Side-chain substitutions in a nanobody directed at a flavin reductase-like protein

The site on the target, a flavin reductase-like domain-containing protein from Eubacteriales, posed a problem of mixed chemistry. Its helices presented methionine and tyrosine among small polar residues, with charged groups nearby, so a binder had to cover nonpolar surface without stranding groups that need hydrogen bonds.

Target sequence: MHTFQPCPIDVFESNPFTMLSKDWAVLTAGDEKKTNSMTISWGGFGVLWNKNVCYVFVRDSRYTKGFMDLCGTFSLTFFQKDFNRSILMYLGSVSGSREDKMKMTHLHVNYKDHIPFIDEGNLIVTCKMLSATRLTPDSFLDAEIEPQNYKNGDFHTMYIGEILTIMAR

Starting nanobody: DVQLVESGGGVVQPGGSLRLSCVASGYSISGYLMGWYRQAPGKEREKVAHIVGGDLTLYADSAKGRFTISRDESKNTVYLQMNSLRPEDTAAYYCRALRFFGGDDYWGQGTLVTVSS

A model of the two together, with the target as the first chain:
Amino acid sequence: MHTFQPCPIDVFESNPFTMLSKDWAVLTAGDEKKTNSMTISWGGFGVLWNKNVCYVFVRDSRYTKGFMDLCGTFSLTFFQKDFNRSILMYLGSVSGSREDKMKMTHLHVNYKDHIPFIDEGNLIVTCKMLSATRLTPDSFLDAEIEPQNYKNGDFHTMYIGEILTIMAR
Amino acid sequence: DVQLVESGGGVVQPGGSLRLSCVASGYSISGYLMGWYRQAPGKEREKVAHIVGGDLTLYADSAKGRFTISRDESKNTVYLQMNSLRPEDTAAYYCRALRFFGGDDYWGQGTLVTVSS
């Protein structure tokens, strides 16, 4: 296992659009007692409230949501481009409520300041949650969004997290 | 919009083989994790096998070494080859499609497999 090193925000050089929509990330929440992870392809990075932040979106139906709401922290794990993409597809499809996804994929959870992340990644962002806002039908000013994305009423909550640590290897 | 239709079930003696098929319509299976589940009378539905991305296959312990999941994207079909069948494999077998990144979760109506002498 290679040692993660701190990555200062000033040298963070990535295109967030391809980083999320094409490379994907694994969102992990929980504590040393229990964790859950899911692959995401939507989100963002930015500045809000004079803090460096991540924006992540989790549907009502996802098992990870309970961990987000209870624990108040989360991490994003990014992987090298040669990482097995089918594993990421699996993590984004199967609920952790019905099976142990880390056992099935042979991935390992590690921790930074009690925040869980996936040890096999090469870029880790840890966050403290600042805000959670559930999107509802009256949130959408474009009338096409709800029918295209939320037919079954499985709305997202937008979580805004302050970036605590970025680590790379 | 999305339909999954299983076929290939039947009655077979212990030690026999069956090949189940699941034909999908209304979408391409390449956008989904495809799987087979089974439910014996009086028991909970359990995972048998998953196939993801065309090359990642995951099996329940009870199926490992005897069953093989595969897919043919040109026919939009997923298969379960079941060999060395045992009476314990008697169940209704269901095809499932799980959309990547959440949302859609589709089930077929099932096909019955009976392993009996």

Numbering is sequential along each chain and follows no antibody scheme. All structures and outcomes were computed by a predictive model, and none was confirmed by experiment.

Initially, the nanobody's CDR2 lay against target Ser86, Ile87, Met89 and Tyr90, and CDR1 touched target Tyr90 and Ser93. CDR3 reached a patch around target Trp24 and Thr39, while framework Lys47 formed a salt bridge with target Glu99.

1. Phe100→Trp with Phe101→Asp, in CDR3, was predicted to diminish binding. Phe100 had rested on target Met89, and Phe101 on target Trp24, Thr39, Ile40 and Ser41. The mutant could not be placed reliably, but a carboxylate was plausibly a poor replacement for a packed ring. The starting design remained the running best.

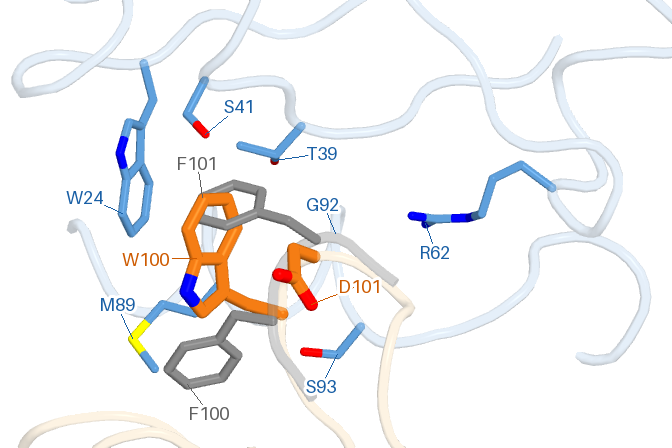
Phe100→Trp and Phe101→Asp near target Trp24, Thr39 and Met89, with old side chains gray, new ones orange and target residues blue. These views use one predicted model apiece and draw its polar contacts as dashes; the text follows the consensus of the predictions, so the two can differ.

2. With Leu33→Gln in CDR1 and Leu56→Ile in CDR2, predicted binding was far weaker. Leu33 had contacted target Tyr90 and Ser93, and Leu56 target Ser86 and Ile87. No dependable structure emerged to show whether added polarity or altered branching was responsible.

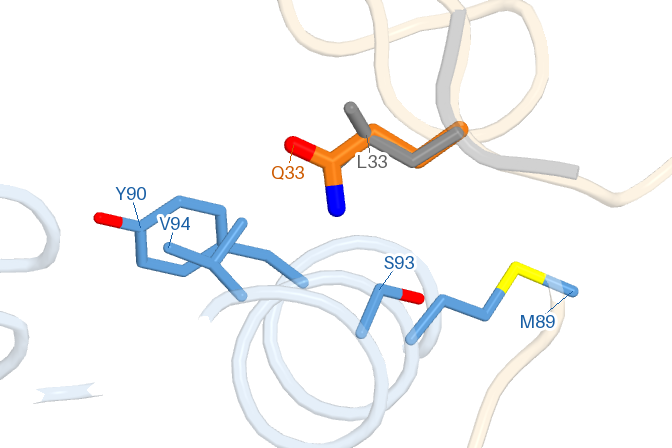
Leu33→Gln, laid onto the earlier design's pose, beside target Tyr90 and Ser93.

3. Phe100→Tyr with Gly102→Ser, in CDR3, was predicted to boost binding and became the running best. Tyrosine kept the contact with target Met89, whereas serine found no steady partner. The benefit may have been indirect, since nanobody His50 gained a hydrogen bond to target Glu99, and the Phe101 backbone one to target Ser93.

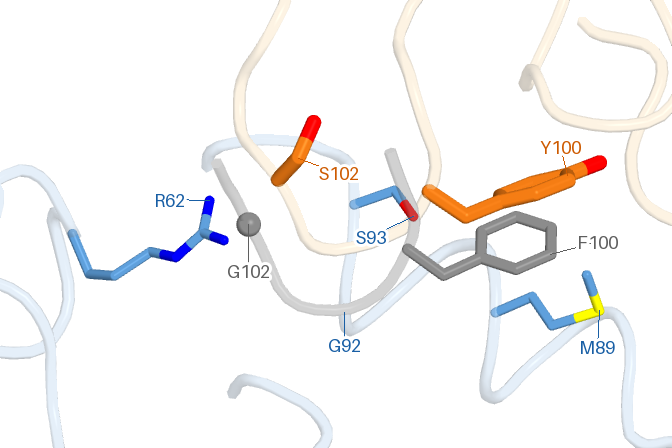
Phe100→Tyr and Gly102→Ser with target Arg62, Met89, Gly92 and Ser93.

4. Phe101→Leu and Gly103→Pro were together predicted to be advantageous, and both were kept. Leucine still touched target Trp24, Thr39 and Gly92, though its predecessor's backbone hydrogen bonds were lost. Proline met target Arg59, where glycine had made no lasting contact, and may also have stiffened CDR3.

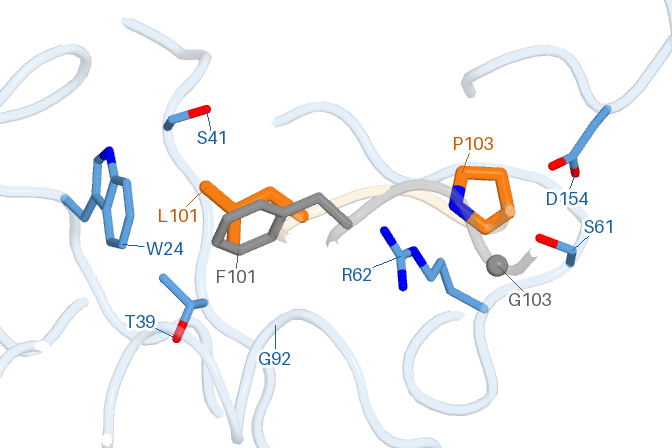
Phe101→Leu and Gly103→Pro among target Trp24, Thr39, Arg62 and Gly92.

5. Tyr59→Asp in CDR2 with Leu101→Ile made the nanobody far less likely to bind, by the model. Tyr59 had only grazed target Met104, whereas Leu101 had occupied the patch at target Trp24. The mutant's placement was uncertain, leaving both the new charge and the new branching as possible causes.

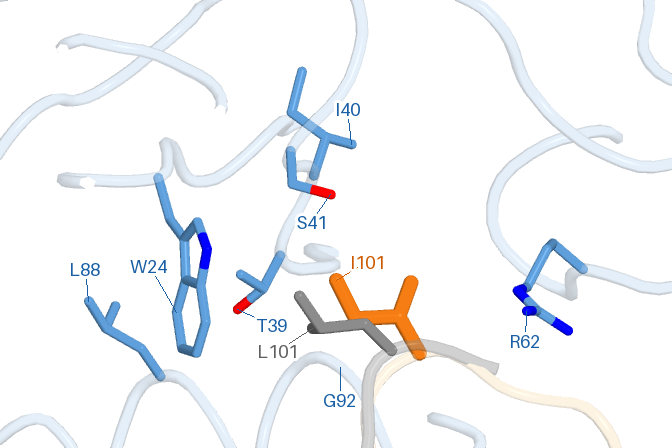
Leu101→Ile near target Trp24, Thr39 and Gly92.

6. Leu101→Glu with Pro103→Ser was predicted to be severely damaging. Polar groups replaced the hydrocarbon that had lain against target Trp24 and Arg59, respectively. Although no trustworthy pose resulted, this second acidic replacement at nanobody position 101 suggested that charge was poorly accommodated there.

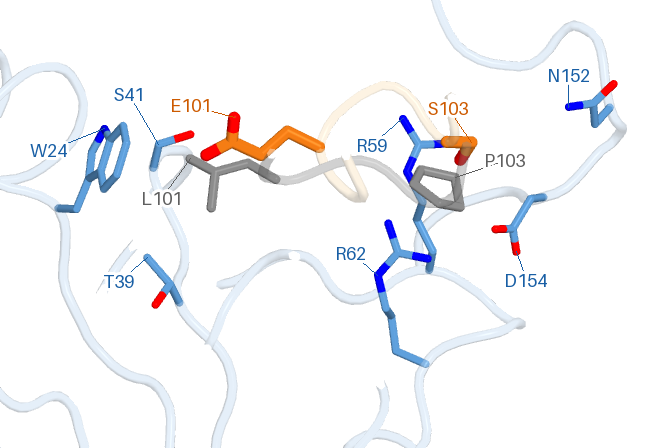
Leu101→Glu and Pro103→Ser with target Trp24, Thr39 and Arg59.

7. Val52→Phe and Gly53→Phe, in CDR2, greatly weakened predicted binding. Val52 had sat against target Ser86, Met89 and Tyr90, its backbone hydrogen-bonded to the serine, while Gly53 skimmed the same helix. Two rings may have exceeded the available space, although the mutant's pose was too uncertain to show this.

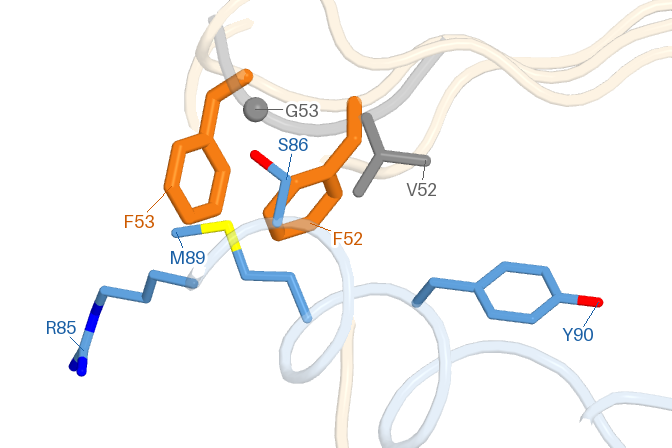
Val52→Phe and Gly53→Phe, superposed on the earlier design's pose, beside target Ser86, Met89 and Tyr90.

8. His50→Tyr and Gly54→Asp, in CDR2, greatly strengthened predicted binding, giving a new running best. Histidine had packed only against target Val94. Tyrosine also reached target Tyr90 and Glu99 and hydrogen-bonded to the latter, although nanobody Lys47 lost its salt bridge. Asp54 merely brushed target Ser86, so the contacts pointed to the longer phenolic side chain, though its effect was not isolated.

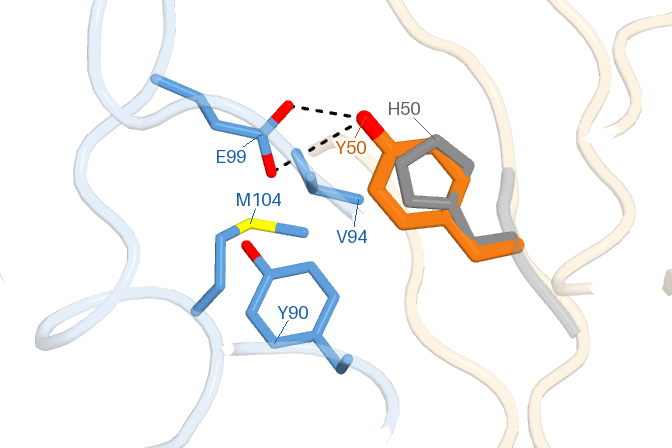
His50→Tyr with target Tyr90, Val94, Glu99 and Met104.

9. Leu56→Tyr with Leu58→Tyr, in CDR2, was predicted to diminish binding sharply. Tyr56 kept leucine's contacts and added a hydrogen bond to the backbone of target Met104, but nanobody positions 58 and 33 both lost their hold on target Tyr90. The new bond apparently could not compensate for poorer packing around that ring.

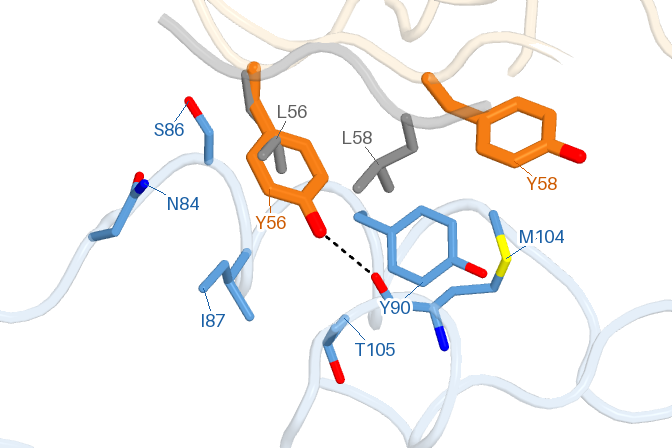
Leu56→Tyr and Leu58→Tyr near target Ser86, Ile87, Tyr90 and Met104.

10. The mutant carrying Leu56→Phe and Leu58→Glu was far less likely to bind, by the model. Phe56 shifted from target Ser86 and Ile87 to Tyr90, while Glu58 retained only target Met104. Nanobody Leu33 again parted from target Tyr90 and Val94, suggesting that leucine at 58 supported a shared nonpolar cluster.

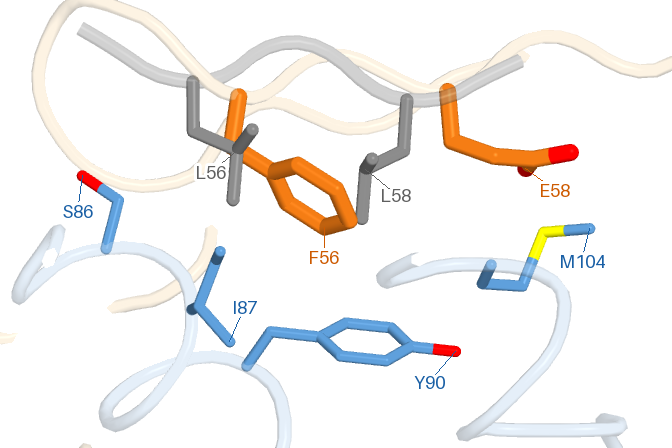
Leu56→Phe and Leu58→Glu with target Ser86, Ile87, Tyr90 and Met104.

11. The reversions Tyr50→His and Pro103→Gly left predicted binding much weaker. Histidine scarcely reached target Tyr90, Val94 and Glu99 and lacked the hydrogen bond, while glycine gave up target Arg59. Either loss could have mattered, and the return of nanobody Lys47's salt bridge did not offset them.

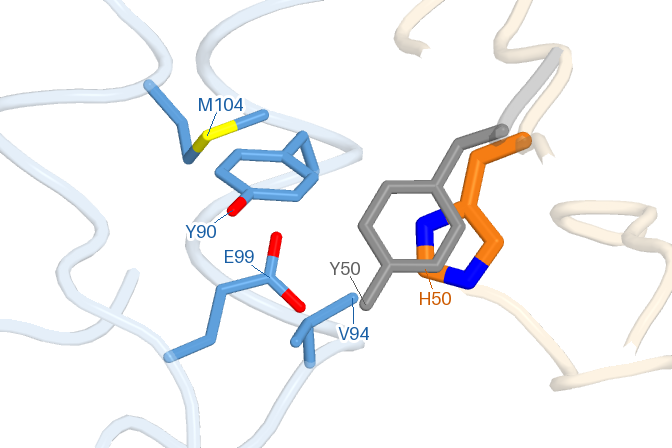
Tyr50→His beside target Tyr90, Val94 and Glu99.

12. Tyr50→Asn with Leu58→Thr was predicted to be highly damaging. Both shorter, polar residues lost target Tyr90, leaving Asn50 in faint contact with target Glu99 and Thr58 with target Met104. Hydrogen-bonding capacity seemed of little use without the reach to cover this surface.

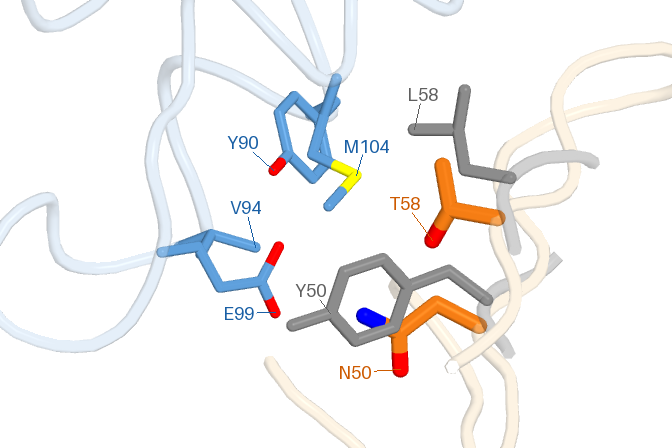
Tyr50→Asn and Leu58→Thr near target Tyr90, Glu99 and Met104.

13. Leu56→Phe with Tyr100→Val was predicted to be tolerated, with essentially no change, and the running best stood. Phe56 kept target Ser86 and Ile87 and added Tyr90 and Thr105, while Val100 touched target Trp24 as well as Met89. This tolerance of Phe56 cast suspicion on Glu58 in the tenth mutant.

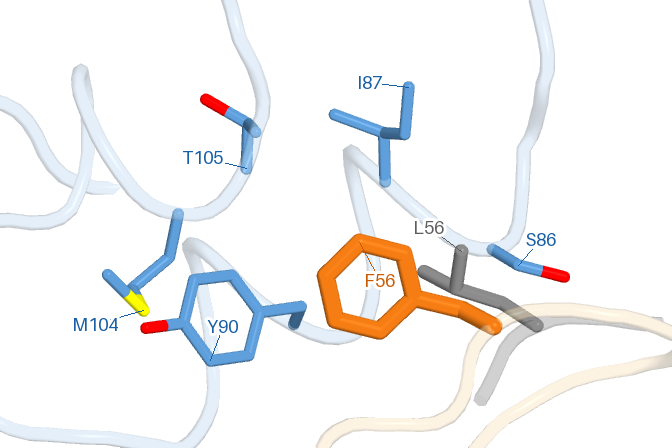
Leu56→Phe among target Ser86, Ile87, Tyr90 and Thr105.

14. Predicted binding was far weaker after Arg96→Asn and Leu101→Ile in CDR3. Isoleucine kept target Thr39 and Gly92 but lost Trp24, which suggested, alongside the fifth mutant, that branching near the backbone fitted poorly. Arg96 had lacked a steady partner and Asn96 only grazed target Arg98, but an effect on loop shape remained possible.

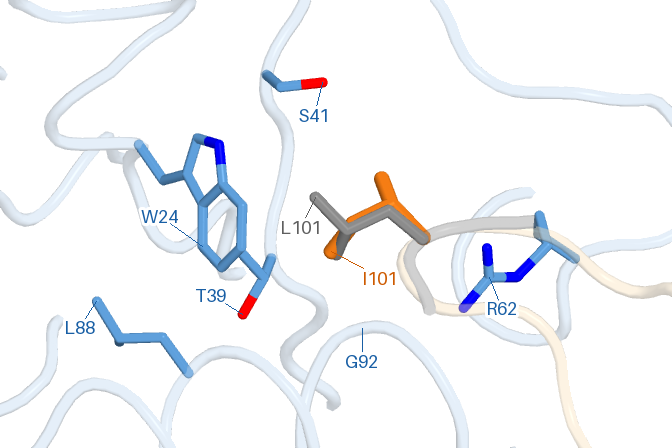
Leu101→Ile with target Trp24, Thr39, Leu88 and Gly92.

15. Asp55→His in CDR2 with Tyr100→Pro was predicted to boost binding, and both were carried forward. His55 gave up a hydrogen bond to target Ser86, but the neighbouring Asp54 backbone supplied one. Proline kept target Met89 and may have helped to position nanobody Leu101, which gained contact with target Ile40 and a backbone-to-backbone hydrogen bond with target Gly92.

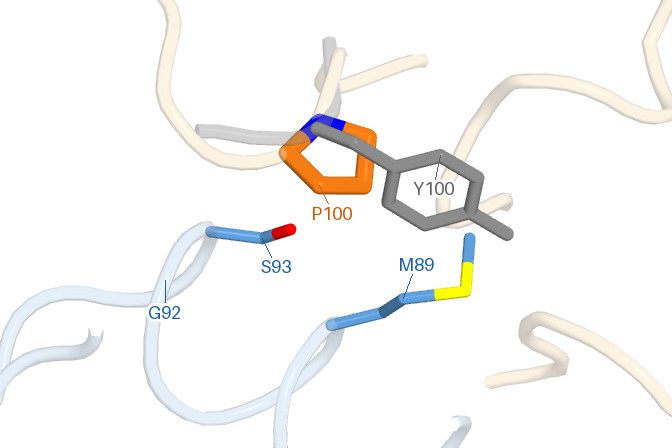
Tyr100→Pro beside target Met89, Gly92 and Ser93.

16. Leu98→His with Pro100→Val, in CDR3, made binding less likely, by the model. The new residues still touched target Ser93 and Met89, respectively, but nanobody Leu101 and Ser102 lost their backbone hydrogen bonds to target Gly92 and Arg62. The cost may therefore have lain in loop geometry.

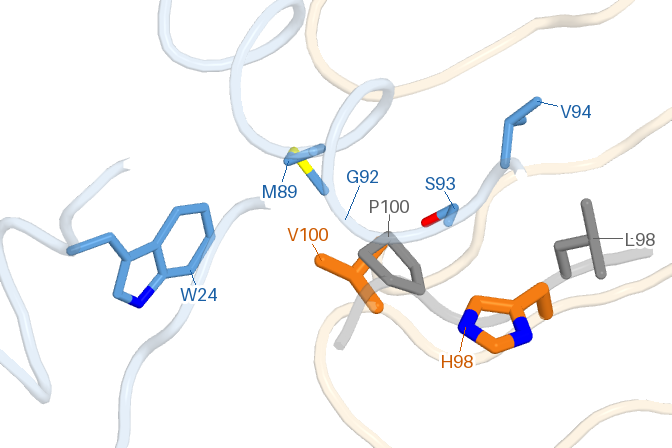
Leu98→His and Pro100→Val near target Met89, Gly92 and Ser93.

17. Tyr50→His with Pro100→Phe was predicted to diminish binding greatly. Histidine again lost the packing and the hydrogen bond to target Glu99. Phe100 spread from target Met89 onto Trp24, Thr39 and Gly92, apparently competing with nanobody Leu101, which lost target Trp24 and Ile40.

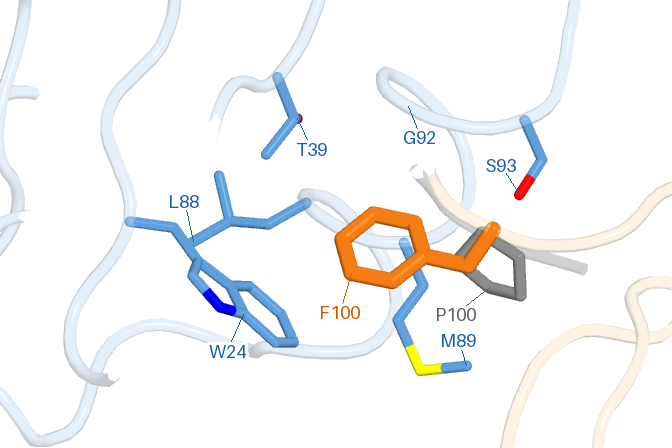
Pro100→Phe among target Trp24, Thr39, Met89 and Gly92.

The fifteenth mutant was the best overall, with a confidently modelled interface and far stronger predicted binding than the starting design. Its net substitutions were His50→Tyr, Gly54→Asp, Asp55→His, Phe100→Pro, Phe101→Leu, Gly102→Ser and Gly103→Pro.

Final nanobody: DVQLVESGGGVVQPGGSLRLSCVASGYSISGYLMGWYRQAPGKEREKVAYIVGDHLTLYADSAKGRFTISRDESKNTVYLQMNSLRPEDTAAYYCRALRPLSPDDYWGQGTLVTVSS

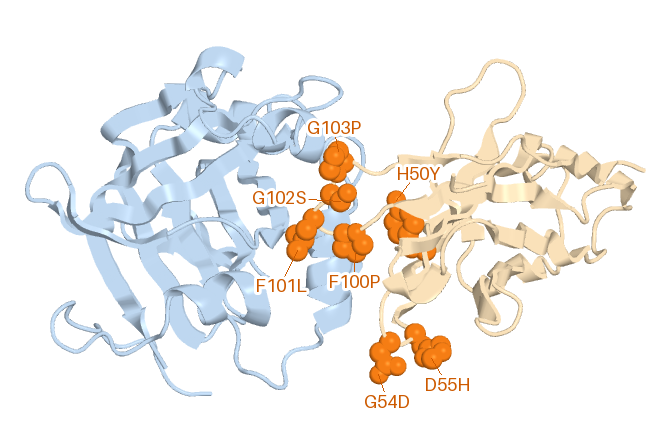
The whole final complex, with the target pale blue, the nanobody pale orange and side chains that differ from the start as orange spheres.

The predictions favored two regions of close packing, although paired substitutions left each residue's share an inference. Around target Tyr90, they favored leucines at nanobody positions 33 and 58, a compact valine at 52 against target Met89, and a tyrosine at 50 long enough to hydrogen-bond to target Glu99. Nanobody position 56 accepted leucine or phenylalanine. Around target Trp24 and Thr39, they favored leucine at nanobody position 101, its backbone bonded to target Gly92, with prolines at 100 and 103 against target Met89 and Arg59. Framework Glu44 and Asp61 added salt bridges to target Arg98 and Lys103, but were never varied.

The predictions disfavored mutants with acidic residues or isoleucine at nanobody position 101, shorter side chains at 50, paired rings at 52 and 53, glutamine at 33, or tyrosine, glutamate or threonine at 58. Overall, they favored nonpolar side chains of matching shape, supported by a few well-placed hydrogen bonds, over added bulk alone.